# A nanobody on the N-terminal helix of an mRNA interferase

The binder covers a patch made of the target's N-terminal helix, the loop that follows it, a short helix further along the chain, and nearby strand and loop residues. It is a mixed surface, with a tryptophan and several greasy side chains set among charged and polar ones. The target is an mRNA interferase from Paenibacillaceae, and the sequence may be one domain of it. The binder is a nanobody, numbered sequentially along the chain shown.

All structures and outcomes below were computed by a model; none was measured in an experiment.

Target sequence: MAQIIDWLQTERTIQRGELYLCDLPAERGSVQSKYRPVIILQNNTGNRHSPTTLIAPLTRQNKPLPTHVHLREGIAGLLYDSHVLCEQIRTIDKSCLAKYIGKIDFDTEEFRNIEKSILISLGFK

Starting nanobody: QVQLVESGGGLVQAGGSLRLSCAASGYTSSIVSMGWFRQAPGKEREGVAAMFTATGNTLYADSVKGRFTISRDKGKNTVYLQMDSLKPEDTATYYCAARVRSGAVIRPPQWGQGTQVTVSS

Predicted structure:
């Protein structure tokens, strides 16, 4: 990605399946983890009407768990192999979103795996 | 709404330093992030550095990492851009920008008037 800082130039509504760099609070003692890619998981009715949304963070660390979904580098604009941490779903204020990366389409295996992993994380299987 | 006023631009030789300031006024409690953008003649405006108000986290464009530092004056809603090891390629109009909390819709930032930085070789 050519730009790290990409504040939207026009009014927009975020959509489910989009990836953003996000300003998440650093974990205690972790200075290097200031920004993390996140995927938007909230339904689009909520995305249109709420100042908050639901996300899961991505990491470059490979720890194979049923609640982690691998996204190969290049998917949706990702620069590195990444893993969606579906067990770490959380609510954020939309003002934490910094830069649009790309979107994972709903009709892909990647998105179906994310949905399955969310269900596992919440005890539905 | 907020008003942003930049200062500190000027002419400097390559390898030199400048410090830009951006003072915010108005409804400053609504500011969620502040940053610096630049635009050279005939080019698109590009992001240089940003700081998020709540966390203090910073972002930099790759072209300025290690040379530029964004910082903030505690309690005054003023951000600074310290520009060191300046190159002719850094010549541009520099703009301060602020994003404000705007409910469900993400809105474009508020902009300052710009300040010129010229780096001669």
């Amino acid at each position: 990605m050519a730009q790290i800082i990409d504040w939207l130039q026009t009014e927009r509504t975020i959509q489910r399946g989009e990836l953003y760099l996000c300003d998440l609070p650093a974990e205690r003692g972790s200075v290097q983890s200031k920004y993390r890619p996140v995927i938007i998981l909230q339904n689009n009715t909520g995305n249109r009407h709420s100042p908050t949304t639901l996300i899961a963070p991505l990491t470059r660390q490979n720890k194979p768990l049923p609640t982690h979904v691998h996204l190969r580098e290049g998917i949706a604009g990702l620069l590195y192999d990444s893993h969606v941490l579906c067990e770490q779903i959380r609510t954020i204020d939309k003002s934490c979103l910094a830069k649009y990366i790309g979107k994972i389409d709903f009709d892909t295996e990647e998105f179906r795996n994310i949905e399955k992993s969310i269900l596992i994380s919440l005890g539905f299987k | 709404q907020v008003q942003l006023v930049e200062s500190g631009g000027g002419l400097v030789q390559a390898g030199g330093s400048l410090r830009l300031s951006c003072a915010a006024s108005g409804y400053t409690s609504s500011i969620v992030s502040m940053g610096w953008f630049r635009q050279a003649p005939g080019k698109e405006r590009e992001g240089v550095a940003a700081m998020f108000t709540a966390t203090g986290n910073t972002l930099y464009a790759d072209s300025v990492k290690g040379r530029f530092t964004i910082s903030r004056d505690k309690g005054k809603n003023t951000v600074y851009l310290q520009m060191d090891s300046l190159k002719p390629e850094d010549t541009a109009t520099y703009y301060c920008a602020a994003r404000v909390r705007s409910g469900a819709v993400i809105r474009p930032p508020q902009w300052g008037q710009g300040t010129q930085v010229t780096v001669s070789s």

In the starting model, binder F37 and A50 lay against the target's I5 and W7. In CDR2, F52 sat on D23 and Y35, while T55 and N57 hydrogen-bonded to D23. In CDR3, I106 rested on L8, I14 and L97, R107 formed a salt bridge with E11, and R101 formed one with D93. Each trial altered three binder residues of the working design, the best found so far.

## 1. Trial 1: A54→I, N57→R, P109→A

Two substitutions fell in CDR2 and one late in CDR3. The result was expected to be a stronger binder, and all three were carried forward. N57 had hydrogen-bonded to D23 and to the backbone of K34. R57 instead formed a salt bridge with D23 and hydrogen-bonded to the target's S33, both side chain and backbone. A109 still touched W7 and gained a backbone hydrogen bond with L8, while I54 made no steady contact. A likely reason is the positive charge placed beside acidic D23, though the trial does not separate the three.

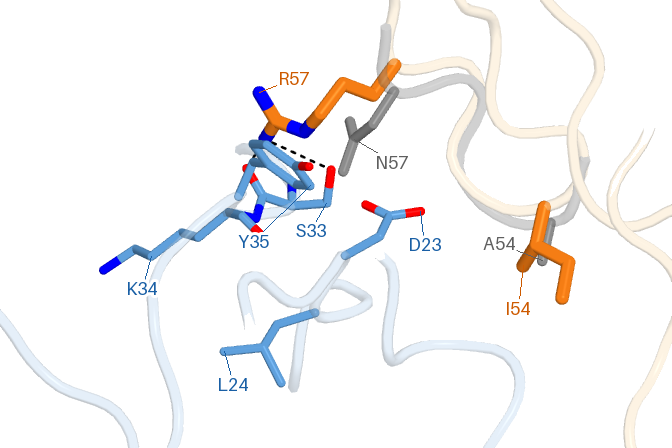
Close-up of N57→R and A54→I, with the old side chains gray, the new ones orange and target residues D23, L24, S33, K34 and Y35 blue. Dashes in these pictures mark polar contacts in a single prediction; the text goes by what most predictions agree on, which may be fewer bonds.

## 2. Trial 2: V32→A, S33→Q, P108→R

Here two CDR1 residues and one in CDR3 changed. Again the new version was expected to be a stronger binder, and it became the working design with all three substitutions kept. A32 gave up most of V32's contact with S95. Q33 reached further than the binder's old S33, touching W7 and L8 and hydrogen-bonding to the backbone of S95. R108 kept its place against Q9 and T10 and added a hydrogen bond to the backbone of Q9. The longer polar side chains probably helped by reaching exposed backbone, but their shares cannot be separated.

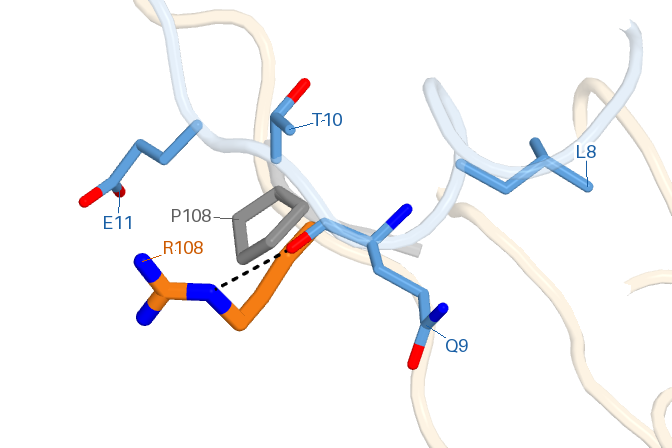
Close-up of P108→R beside target residues L8, Q9, T10 and E11.

## 3. Trial 3: F52→Y, R57→S, G103→R

This trial touched CDR2 twice and the tip of CDR3 once. It was expected to be a far weaker binder, so the working design stood. F52 had rested on W7, D23 and Y35, R57 had held D23 and the target's S33, and G103 had only brushed S50, P51 and K94. The model could not place the variant reliably, so its new contacts cannot be read. Loss of the charge that paired with D23 is one plausible cause.

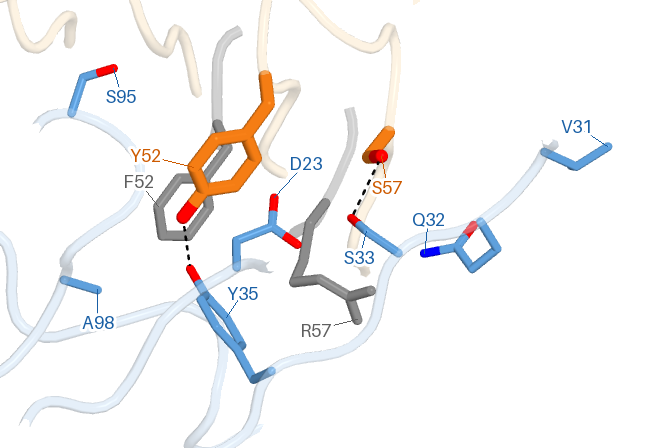
Close-up of F52→Y and R57→S, with target residues D23, V31, Q32, S33, Y35, S95 and A98.

## 4. Trial 4: A32→V, R101→Q, R108→P

Two of these substitutions restored starting residues; R101→Q was new. The variant was expected to be much the weaker binder and was not kept. V32 regained its contact with S95, but P108 lost the hydrogen bond to the backbone of Q9, and Q101 only grazed S95, where R101 had rested. Backbone G47 also lost its hydrogen bond to D6. Proline has no polar side chain to replace arginine's bond, which may account for part of the drop.

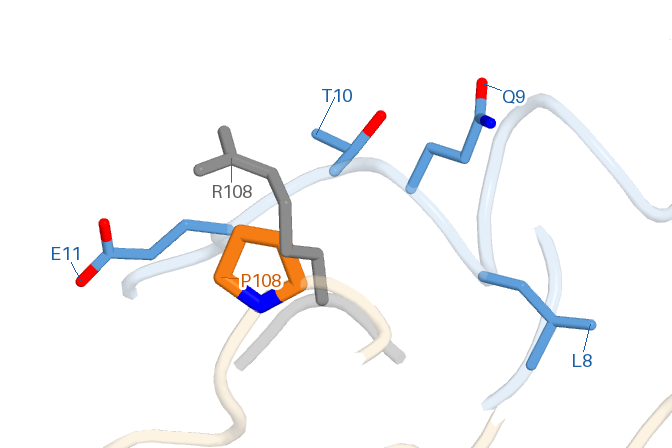
Close-up of R108→P, with target residues L8, Q9, T10 and E11.

## 5. Trial 5: G103→Y, A104→D, I106→Q

All three substitutions sat in CDR3. Together they were expected to make a far weaker binder, and the working design was unchanged. I106 had nestled against R12, I14, K94 and L97. Q106 kept the backbone pairing with R12 and bonded to the backbone of L97, but lost that packing. D104 gave up A104's contact with H49 and its backbone hydrogen bond to K94, while Y103 gained contact with P51. A polar side chain probably suits the greasy I14 and L97 less well.

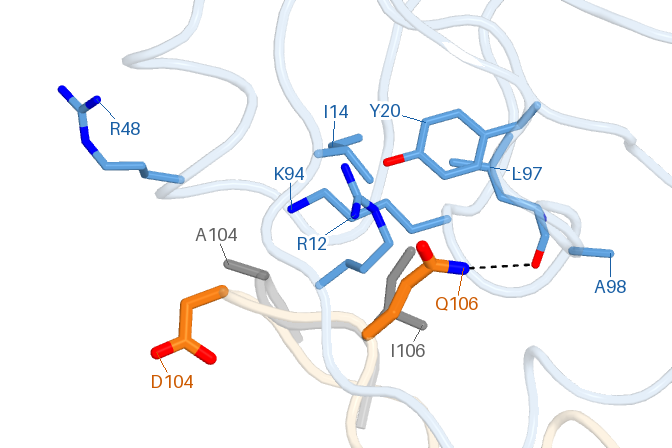
Close-up of I106→Q and A104→D, with target residues R12, I14, Y20, R48, K94, L97 and A98.

## 6. Trial 6: R57→N, I106→Q, A109→D

One CDR2 residue and two in CDR3 were replaced. A far weaker binder was expected, and none of the three was adopted. At stake were R57's salt bridge with D23, I106's packing around I14 and L97, and A109's contact and backbone hydrogen bond with L8. No trustworthy placement came out for the variant. Asparagine's lack of charge and glutamine's polarity both plausibly counted against it.

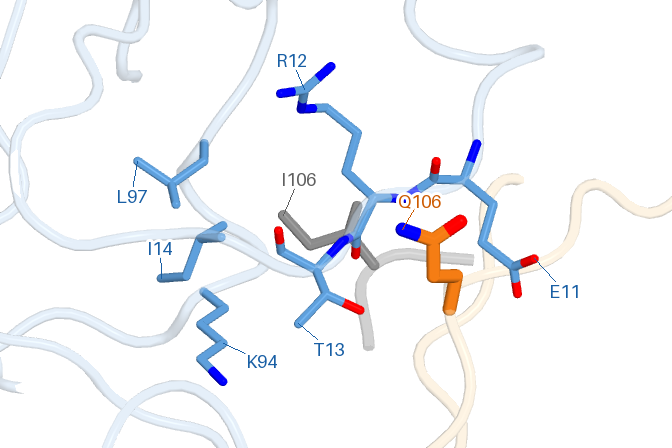
Close-up of I106→Q, the variant laid onto the earlier design's pose, with target residues E11, R12, T13, I14, K94 and L97.

## 7. Trial 7: G103→I, V105→Y, A109→V

These CDR3 substitutions all added bulk. The variant was expected to bind far more weakly, and the working design remained in place. I103 gained contact with H49 and S50, and Y105 moved from E11 to R12 and T13. V109 touched W7 but lost the backbone hydrogen bond with L8, and F37 left L8 and Q9 for W7. With contacts both won and lost, the model does not explain so large a drop.

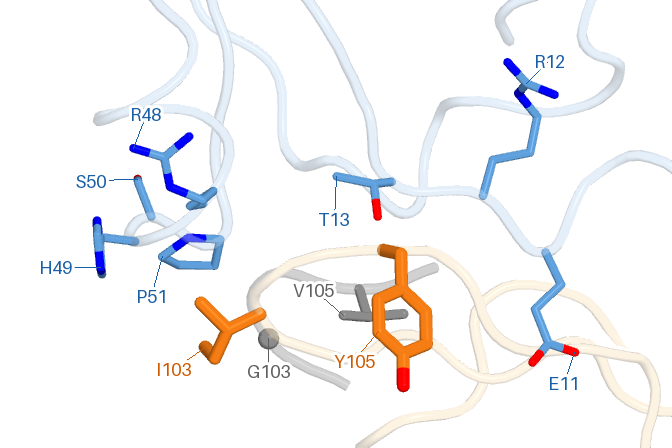
Close-up of G103→I and V105→Y, with target residues E11, R12, T13, R48, H49, S50 and P51.

## 8. Trial 8: L59→W, G103→Y, A104→Y

Three aromatic side chains went in, one in CDR2 and two in CDR3. This was expected to be a far weaker binder and was set aside. L59 had packed on I5 and Y35, G103 had barely met the target, and A104 had touched H49 while its backbone bonded to K94. The variant's position was too uncertain to interpret. Crowding by the larger side chains is a reasonable guess.

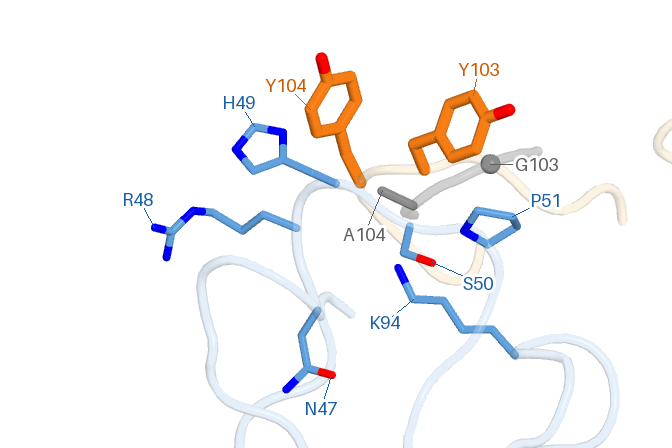
Close-up of A104→Y and G103→Y, with target residues N47, R48, H49, S50, P51 and K94.

## 9. Trial 9: Q33→L, V105→L, I106→V

All three new side chains were greasy, one in CDR1 and two in CDR3. Predicted binding fell sharply: the variant was expected to be a far weaker binder, and the working design carried on. L33 still touched W7 but lost L8 and the hydrogen bond to the backbone of S95, a bond leucine's side chain cannot make. V106 kept its backbone pairing with R12 but exchanged its other contacts for L8 alone. L105 made only faint contact with E11, R12 and T13.

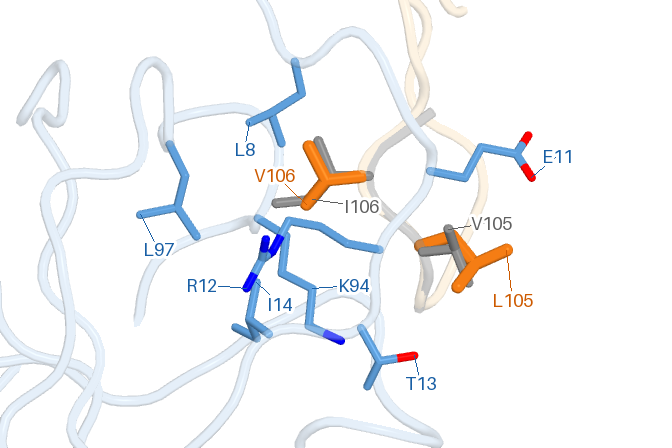
Close-up of I106→V and V105→L, with target residues L8, E11, R12, T13, I14, K94 and L97.

## 10. Trial 10: L59→G, R99→D, V105→L

The substitutions covered one CDR2 and two CDR3 positions. The outcome was expected to be a far weaker binder, leaving the working design as it was. L59 had packed on I5 and Y35, and R99 had lain on W7 and L8 while hydrogen-bonding to the backbone of L97. No reliable arrangement was predicted for the variant. Glycine has no side chain to cover I5 and Y35, which may have contributed.

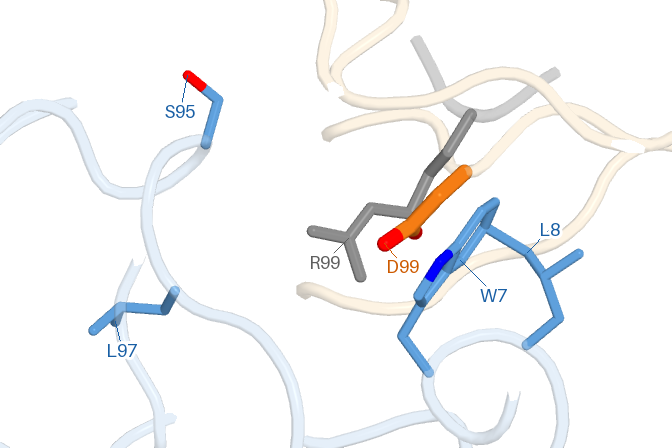
Close-up of R99→D, with target residues W7, L8, S95 and L97.

## 11. Trial 11: R99→E, V105→L, I106→V

All three positions lay in CDR3. The variant was expected to be a far weaker binder and was dropped. It put an acidic side chain where R99 had met W7, L8 and the backbone of L97, and a smaller one where I106 had packed. Its placement was again uncertain. Reversing the charge at 99 is a possible cause, but the other two substitutions cloud the reading.

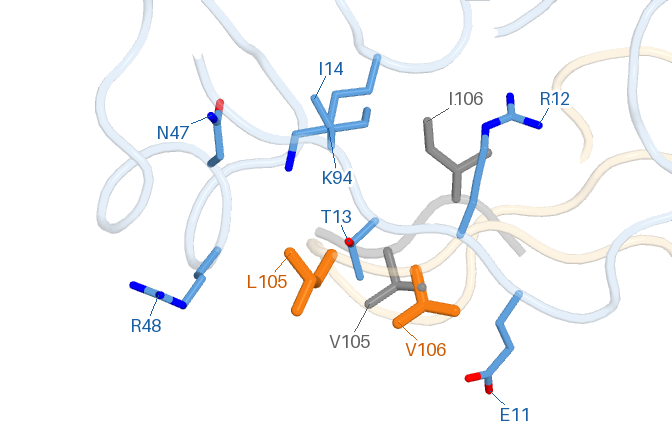
Close-up of I106→V and V105→L, with target residues E11, R12, T13, I14, N47, R48 and K94.

## 12. Trial 12: A50→T, G103→K, R107→I

One CDR2 residue and two in CDR3 changed. The new version was expected to be a far weaker binder, so nothing was carried forward. The whole binder shifted on the target. I107 rested on L8, but R107's salt bridge with E11 was gone, as an uncharged side chain must lose it. Q33 also lost its hydrogen bond to the backbone of S95. R101's regained salt bridge with D93 did not make up the difference.

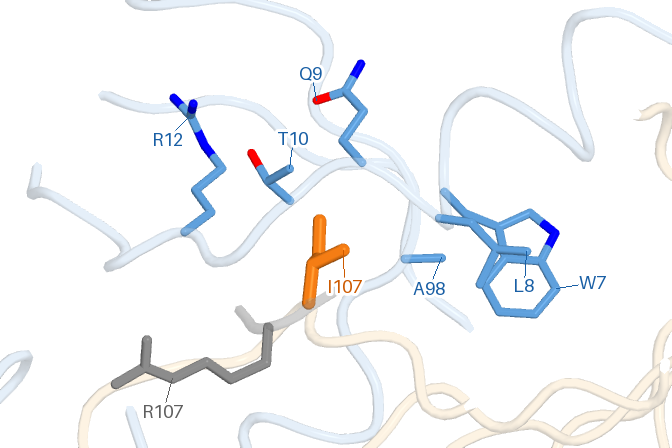
Close-up of R107→I, the old binder laid onto the new pose, with target residues W7, L8, Q9, T10, R12 and A98.

## 13. Trial 13: R57→N, R101→G, A109→P

Two substitutions restored starting residues, at 57 and 109, and R101→G was new. A far weaker binder was expected, and the working design kept its arginines and A109. N57 still hydrogen-bonded to D23 but lost the salt bridge, the bonds to the target's S33 and the contact with Y35. P109 touched W7 without the backbone hydrogen bond to L8, and G101 scarcely met S95. The missing charge opposite D23 probably mattered.

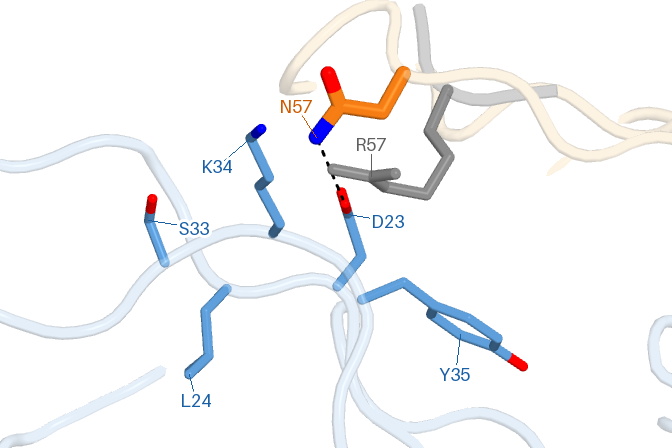
Close-up of R57→N, with target residues D23, L24, S33, K34 and Y35.

## 14. Trial 14: F52→L, L59→I, I106→S

Two CDR2 residues and one in CDR3 were swapped. The trio was expected to be a far weaker binder and was rejected. F52 had covered W7, D23 and Y35, L59 had packed on I5 and Y35, and I106 had filled the space near I14 and L97. The variant could not be positioned with any certainty. Serine is small and polar, a poor match for that greasy spot.

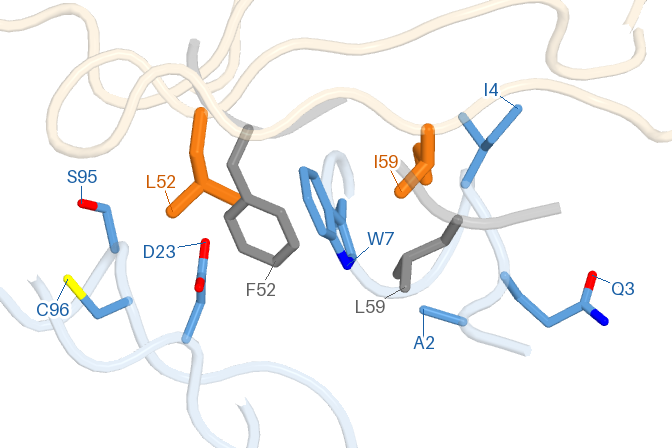
Close-up of F52→L and L59→I, with target residues A2, Q3, I4, W7, D23, S95 and C96.

## 15. Trial 15: F52→L, R101→K, G103→K

One substitution was in CDR2 and two were in CDR3. Expected to be a far weaker binder, the variant left the working design untouched. K101 kept the positive charge of R101, whereas L52 lacked the aromatic ring that had met W7 and Y35. That loss may have counted, but the uncertain placement gives no contacts to test it.

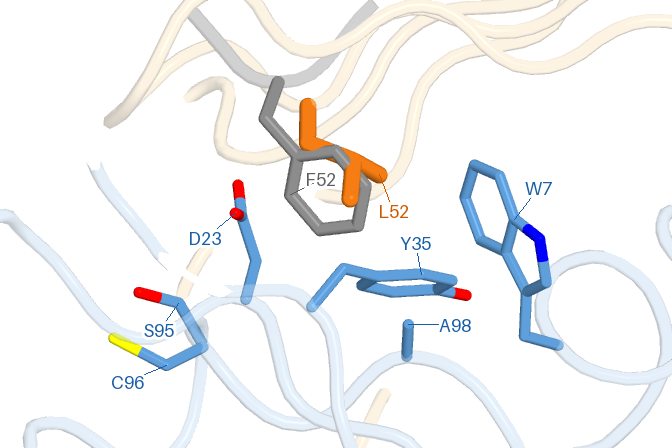
Close-up of F52→L, with target residues W7, D23, Y35, S95, C96 and A98.

## 16. Trial 16: A32→T, F52→N, R99→F

Each CDR had one substitution. The variant was expected to be a far weaker binder and was discarded. N52 offered a small polar side chain to W7 and Y35 in place of a ring, and F99 could not repeat R99's side-chain hydrogen bond to the backbone of L97. Either loss could have contributed; the model settled on no dependable pose.

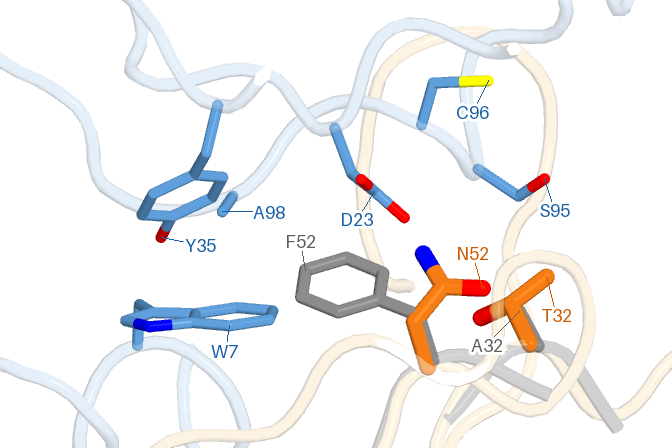
Close-up of F52→N and A32→T, the variant laid onto the earlier design's pose, with target residues W7, D23, Y35, S95, C96 and A98.

## 17. Trial 17: F52→N, R57→Y, A109→M

Two neighbouring CDR2 contacts and one in CDR3 were replaced. This too was expected to be a far weaker binder, and it was not adopted. Y57 could not supply the positive charge that R57 had set against D23, and N52 again replaced the ring over W7 and Y35. The variant's contacts were too uncertain to say more.

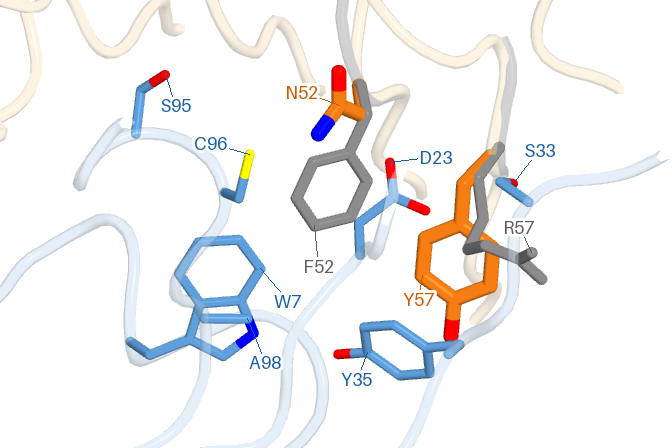
Close-up of R57→Y and F52→N, the variant laid onto the earlier design's pose, with target residues W7, D23, S33, Y35, S95, C96 and A98.

## The final design

The best design was the one reached in trial 2, carrying V32→A, S33→Q, A54→I, N57→R, P108→R and P109→A. It is expected to be a far stronger binder than the starting nanobody, though its modelled interface is only moderately certain.

Final nanobody: QVQLVESGGGLVQAGGSLRLSCAASGYTSSIAQMGWFRQAPGKEREGVAAMFTITGRTLYADSVKGRFTISRDKGKNTVYLQMDSLKPEDTATYYCAARVRSGAVIRRAQWGQGTQVTVSS

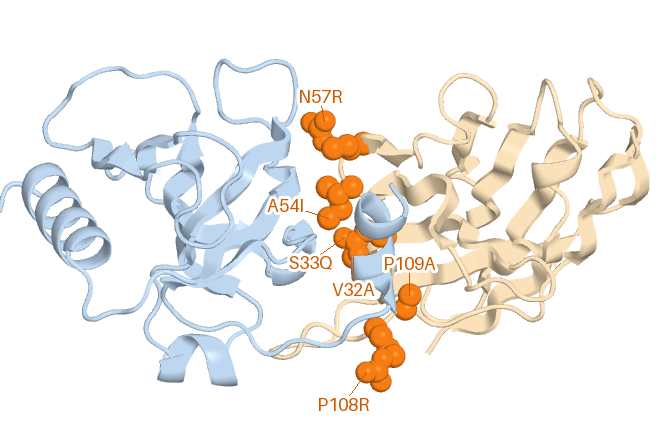
The whole final complex, with the target pale blue, the binder pale orange and the side chains that differ from the start shown as orange spheres.

## What this target wants from a binder

Substitutions always came in threes, so these lessons are leanings rather than isolated effects.

The predictions favor a positive charge at binder position 57, facing D23 and the target's S33: arginine arrived with a gain, and serine, asparagine and tyrosine each came with a large loss. Beside it, they favor phenylalanine at 52 against W7, D23 and Y35. Leucine and asparagine fared badly there, and so did tyrosine, so an aromatic ring alone may not be enough. Leucine at 59, over I5 and Y35, was also best left alone.

In CDR1, glutamine at 33 is favored for reaching W7, L8 and the backbone of S95. In CDR3, the predictions favor isoleucine at 106, near I14 and L97, over glutamine, serine or the slightly smaller valine. They favor arginine at 99, 101, 107 and 108, where it met W7 and L8, S95, E11 and Q9 respectively. Small alanine at 109 is favored beside L8, as every replacement there accompanied a large loss.

The things to avoid are polar side chains in the greasy pocket around 106, loss of the charges facing D23 and E11, and added bulk at 103 and 104. That last warning is the least certain, because some bulkier side chains at 103 gained contacts in the model and still sat in much weaker predicted binders.